# Edits to a minibinder against a Steinernema C6 domain-containing protein

The target was a C6 domain-containing protein from Steinernema.

Target sequence: MEAPSSFIFETLCYHNTSLSSLRTCELCADTIMKIVELPLRKEIEVDEVMMGPEGCLQRRIGCNGAPNPTQTGLEWNMGAAGFTIGEPAMVEVELNCNELSQWVLTMENVKIPITSVSCFAG

Starting binder: MKKKAVITVSMNESEDKVIVQVLLELDDKAYFSKEIYPKDDESDSVDLTFEIDGKEYILEVPKSAGNEISDGELDEEKGTIILIGKIIR

A model of the two together, with the target as the first chain:
């Protein structure tokens, strides 16, 4: 690998480009564990990352409890962060990426970092 | 017949109210209940209501409880749900 005299110039261009424009809320990775090995669990069927209106990532997570659930919902952090209850057959929730690069659920106006999710239906 | 209660205790944003959520797993069915009470409420417990097969059951959650998972038992005669002890998933 050659390091021509333009190495300093290339380093300056890289240093002055996209790094200063990236927010930490654009850097959330796929860090949410999907848990299926508990009773009454269904696969997460909706998992979509998109850019939100404020320029931070958003993630839509959901599942379908069909064919015959009495209740479908999402369990967060093995129950430690509570539950989102949906319609009998369907639940979807939007998470936001915060300035600490964490996926955050807002519940009762409280922002809670999420590390796992499971879909329950029964 | 296994009955498991997953209990979550948290606060609202203003930290003046306590939020208790319970997912009750009964064999092949799931039931959910939530209650919110003032932090300075003087009662020792909060009652959560579940409807199971058309009948109402009351689960009494001590206000000393935290995030935990407990075995449970239905008392059909009294219409109550009894927490038996903490378990590990």
């Amino acid at each position: 690998m050659e390091a021509p005299s333009s190495f300093i110039f290339e380093t300056l261009c890289y240093h002055n480009t996209s790094l200063s424009s990236l927010r930490t809320c654009e850097l959330c990775a796929d860090t949410i564990m999907k848990i299926v090995e508990l009773p009454l669990r269904k696969e997460i069927e909706v998992d979509e990352v998109m850019m939100g209106p404020e320029g931070c990532l958003q993630r839509r997570i959901g599942c379908n409890g069909a064919p015959n659930p009495t209740q479908t919902g999402l369990e967060w952090n093995m129950g430690a962060a509570g539950f989102t209850i949906g319609e009998p057959a369907m639940v979807e929730v939007e998470l936001n990426c915060n300035e600490l690069s964490q996926w955050v659920l807002t519940m009762e106006n409280v922002k809670i970092p999420i590390t796992s999710v499971s879909c329950f239906a029964g | 017949m296994k009955k498991k209660a997953v209990i979550t205790v948290s606060m609202n944003e203003s930290e003046d109210k306590v939020i208790v959520q319970v997912l009750l797993e009964l064999d092949d069915k799931a039931y959910f209940s939530k209650e919110i009470y003032p932090k300075d409420d003087e009662s020792d417990s909060v009652d959560l209501t579940f409807e199971i097969d058309g009948k109402e059951y009351i689960l009494e959650v001590p206000k000393s409880a935290g995030n935990e998972i407990s075995d449970g038992e239905l008392d059909e005669e009294k219409g109550t749900i009894i927490l038996i002890g903490k378990i590990i998933r």

All structures and effects on binding reported here were computed, not measured.

## V6L, T8S and Q21A

Binder V6 and Q21 lay against target F83, with Q21 hydrogen-bonded to its backbone, while binder T8 bonded to the backbone of target G79 and touched G82. Predicted affinity was essentially unchanged, and the starting design remained the running best. Both hydrogen bonds and the position 6 contact disappeared, but S8 and A21 rested on target F83, perhaps compensating.

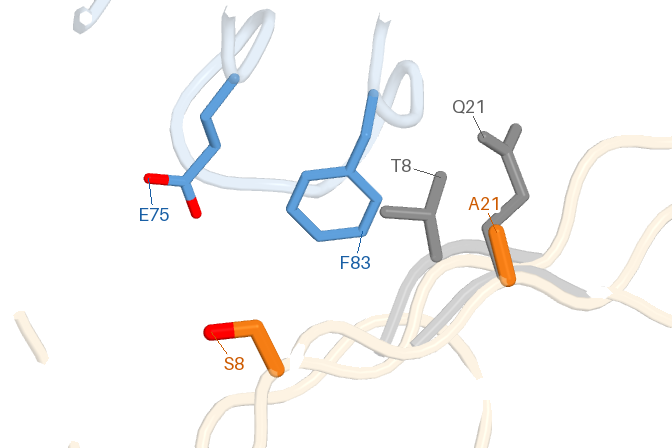
T8S and Q21A near target E75 and F83, with the old binder overlaid on the new pose (old side chains gray, new orange, target blue). Each close-up shows one of several predicted models, with close polar atoms joined by dashes; only those that persist from model to model count as bonds in the text.

## A30F and S43D

Binder A30 grazed target L40, T70, Q71, F120 and G122, whereas loop residue S43 had no stable contact. The modelled interface improved, and both edits were carried forward. F30 settled against target L40, F120, A121 and G122, and binder D28 reached target L40, although binder E25 lost its salt bridge to target R41. With D43 making no contact, the likelier cause was the ring filling space that alanine had left empty.

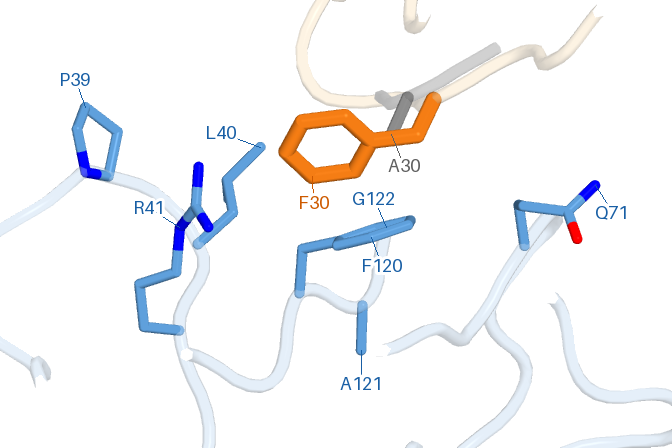
A30F among target P39, L40, R41, Q71, F120, A121 and G122.

## V6W and F32M

Binder V6 and F32 both touched target F83, and F32 also met I85. This mutant ranked far lower than the running best and could not be placed reliably. Tryptophan may have crowded the interface, or methionine may have poorly replaced a flat ring.

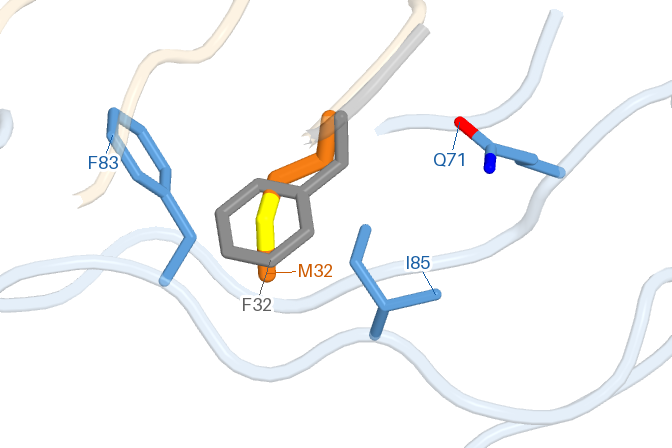
F32M beside target Q71, F83 and I85.

## V6I, D28E and I36K

Binder V6 contacted target F83, D28 contacted target L40, and I36 skimmed target E108. Predicted affinity fell sharply. I6 and E28 kept their partners and K36 formed a salt bridge with target E108, but the binder shifted and its N67 lost a hydrogen bond to the backbone of target A80. The displacement possibly outweighed the new charge pair.

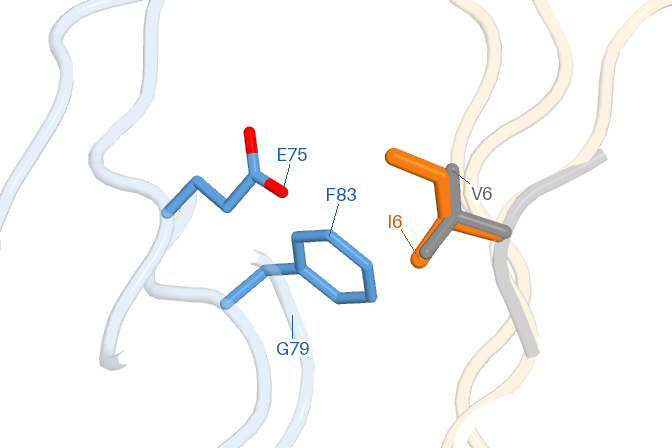
V6I near target E75, G79 and F83.

## E13V and E25Y

Binder E13 leaned on target N109, and E25 brushed target P39 and L40. The mutant was predicted to bind much worse. Its placement was uncertain, so neither edit could be singled out.

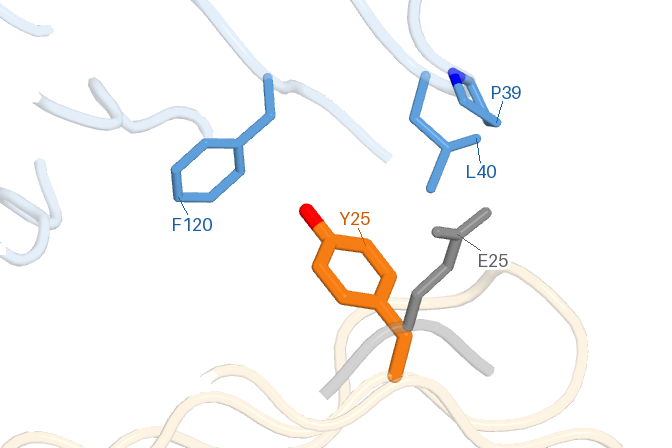
E25Y beside target P39, L40 and F120.

## D28E and Y31F

Binder D28 sat in a loop against target L40, while Y31, on strand 3, had no lasting contact. Predicted affinity decreased. E28 still met target L40 and F31 remained unengaged, leaving the decline unexplained.

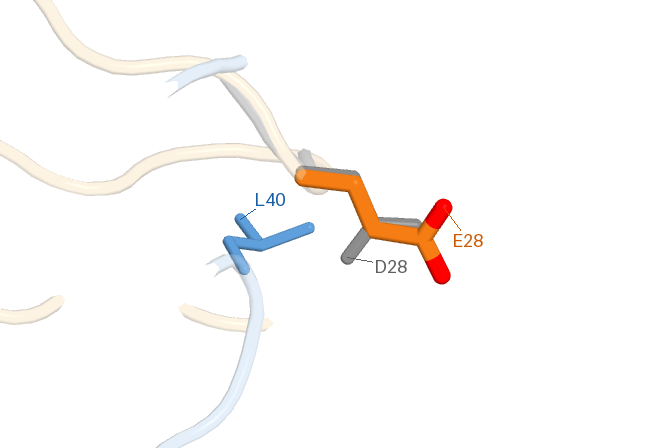
D28E next to target L40.

## I19T and E25D

On binder strand 2, I19 rested against target E108 and E25 grazed target P39 and L40. The modelled interface deteriorated severely, and no dependable pose emerged. Smaller, more polar threonine may have covered the target glutamate's carbon chain less well, although E25D could also have contributed.

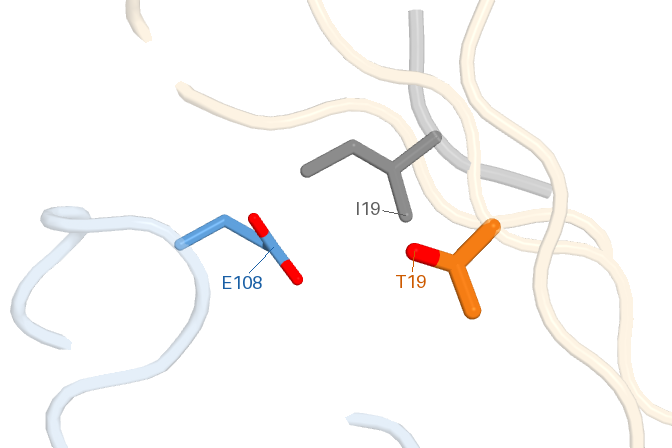
I19T near target E108, overlaid on the earlier pose.

## M11K, Y31K and K34M

Binder K34 formed a salt bridge with target E108, M11 scarcely reached target V110, and Y31 had no steady partner. Predicted affinity fell steeply, with no clear binding arrangement. Methionine could not preserve the charge pair, a plausible cost alongside any from the two new lysines.

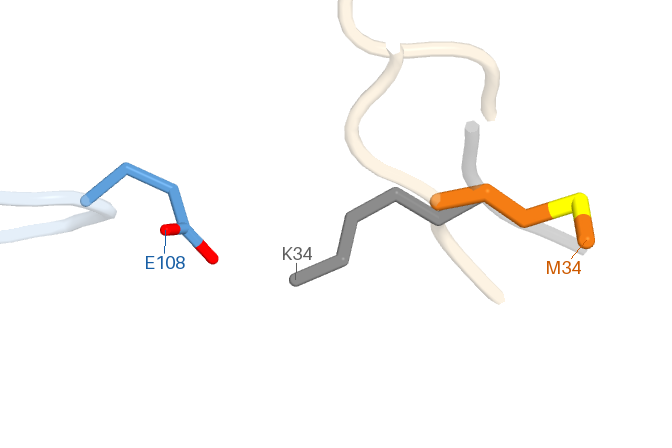
K34M near target E108, overlaid on the earlier pose.

## T8F and D28Y

Binder T8 hydrogen-bonded to the backbone of target G79 and nestled against A80 and G82, while binder D28 touched target L40. The pair ranked far lower and gave no trustworthy pose. A phenyl ring may have been too large so near the target backbone, though the tyrosine's role was unresolved.

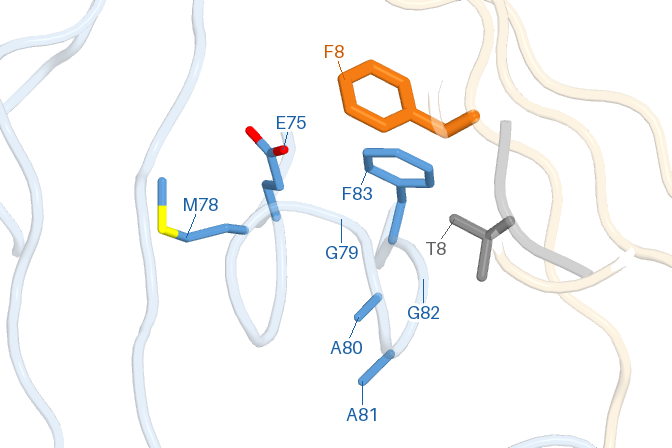
T8F near target E75 and M78 through F83, overlaid on the earlier pose.

## D28N, F30L and S70G

Binder F30 covered target L40, F120, A121 and G122; binder D28 also met L40, and S70 lacked a stable partner. Predicted affinity decreased greatly. L30 retained target L40 and F120 but lost A121 and G122, N28 only grazed target L40, and G70 remained unengaged. Leucine's smaller surface probably contributed by spanning less of the patch.

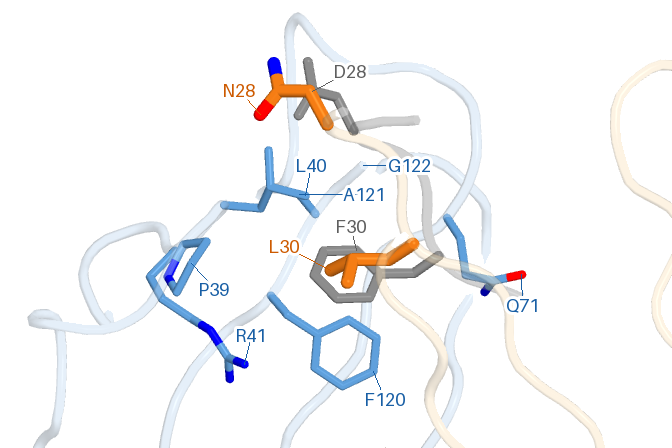
F30L and D28N among target P39, L40, R41, Q71, F120, A121 and G122.

## L23A and F32Y

Binder L23 bridged target F83 and F120, and F32 lay on target F83 and I85. The mutant was predicted to bind far worse, and its position was ill defined. Alanine may have left a cavity, or the tyrosine hydroxyl may have suited these nonpolar surroundings poorly.

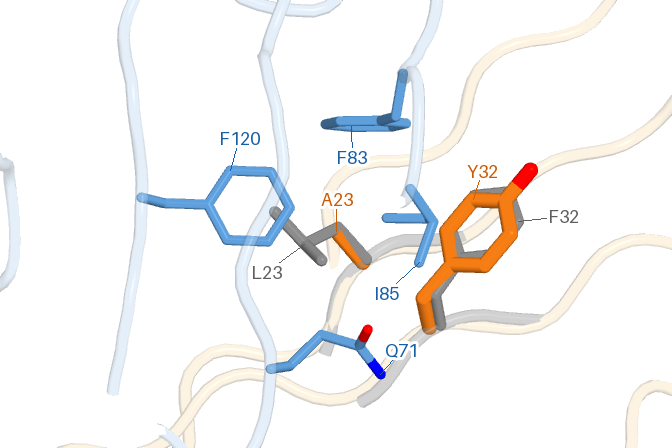
F32Y and L23A beside target Q71, F83, I85 and F120.

## M11I, E25I and P38D

Binder M11 lightly touched target V110, E25 skimmed target P39 and L40, and P38 made no steady contact. The mutant ranked higher and became the running best. The new residues did little directly: I11 grazed target A80, I25 grazed target L40 and R41, and D38 stayed unengaged.

Elsewhere on strand 1, binder S10 gained hydrogen bonds to the backbone of target G79 and A80. Binder T8 exchanged target G79 and G82 for F83, which binder V6 released. This resettling of the strand plausibly accounted for the gain.

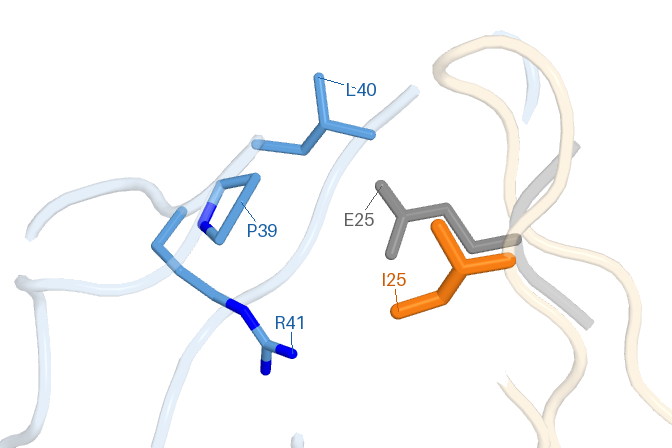
E25I near target P39, L40 and R41.

## V6I and I25E

Binder V6 now lacked a stable contact, and I25 only brushed target L40 and R41. Predicted affinity rose, making this mutant the running best. I6 found no steady partner and the restored E25 skimmed target P39 and L40, so the contacts did not explain the rise. It did suggest that I25 was dispensable.

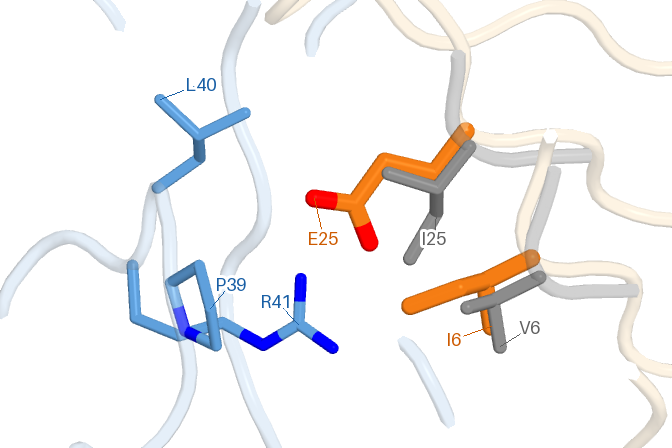
I25E and V6I, with target P39, L40 and R41.

## I11V and R89K

Binder I11 and R89 made marginal contact with target A80 and M78, respectively. The modelled interface deteriorated markedly. V11 grazed target V110, and K89 had no stable partner. Binder S10 lost its bonds to target G79 and A80, T8 left target F83 for G79 and A81, and I6 met target F83. Strand 1 had largely reverted, suggesting that I11 supported its newer arrangement, although no mutant isolated that position.

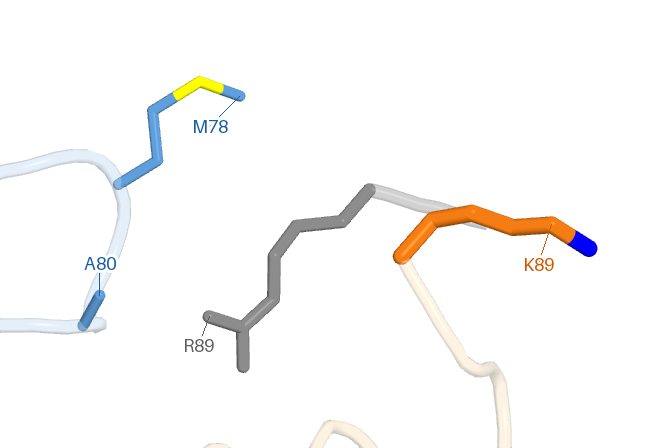
R89K near target M78 and A80.

## E25W and K29H

Binder E25 lay at the fringe of target P39 and L40, and K29 rested on target G122. This combination ranked lower. W25 pressed against target L40 and H29 kept target G122, so the contacts offered no clear reason.

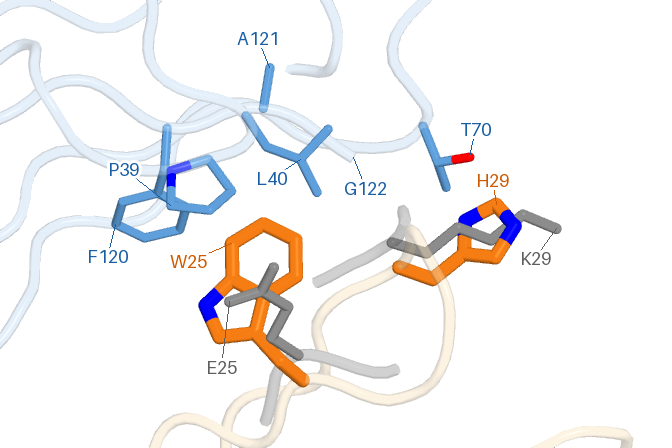
K29H and E25W among target P39, L40, T70, F120, A121 and G122.

## Q21V and R89M

Binder Q21 touched target F83 and M107 and hydrogen-bonded to the F83 backbone, while R89 grazed target M78. Predicted affinity fell heavily, without a reliable pose. Valine could not form that bond, but neither could alanine, which had been tolerated in an earlier background. Valine's branching, the changed surroundings or R89M may therefore have mattered.

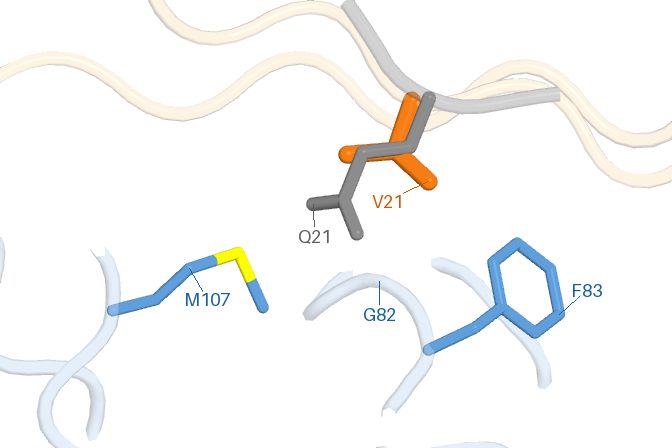
Q21V beside target G82, F83 and M107.

## The final design and what the predictions favored

The best design was the V6I and I25E mutant, which carried V6I, M11I, A30F, P38D and S43D relative to the start. It ranked far higher than the starting binder, with a confidently predicted interface.

Final binder: MKKKAIITVSINESEDKVIVQVLLELDDKFYFSKEIYDKDDEDDSVDLTFEIDGKEYILEVPKSAGNEISDGELDEEKGTIILIGKIIR

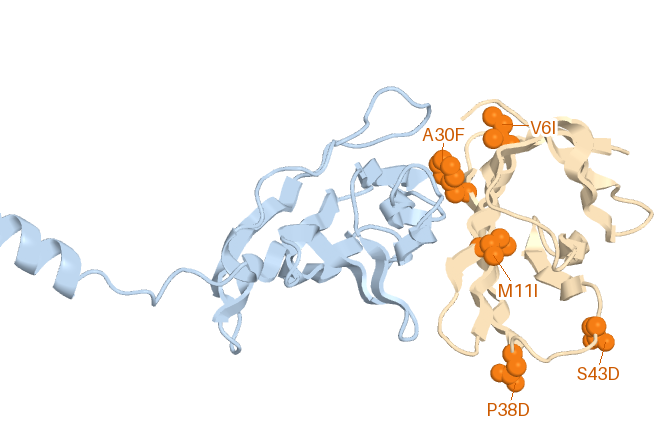
The final complex, with the target pale blue, the binder pale orange and side chains differing from the start as orange spheres.

The predictions favored a binder whose strands covered the target's nonpolar patches: aromatic F30 across target L40 and F120 through G122, aliphatic L23 between target F83 and F120, and aromatic F32 over target F83 and I85. Polar binder residues S10, N12 and Q21 bonded to the target backbone between G79 and F83, with compact T8 nearby and I11 possibly positioning strand 1. Target E108 was met by positively charged binder K34, flanked by I19 and I36.

The predictions disfavored mutants with large rings at binder positions 6, 8 or 25, smaller side chains at 19, 23 or 30, a replacement for F32, or no charge at 34. Because every mutant combined edits, each of these preferences remained an inference.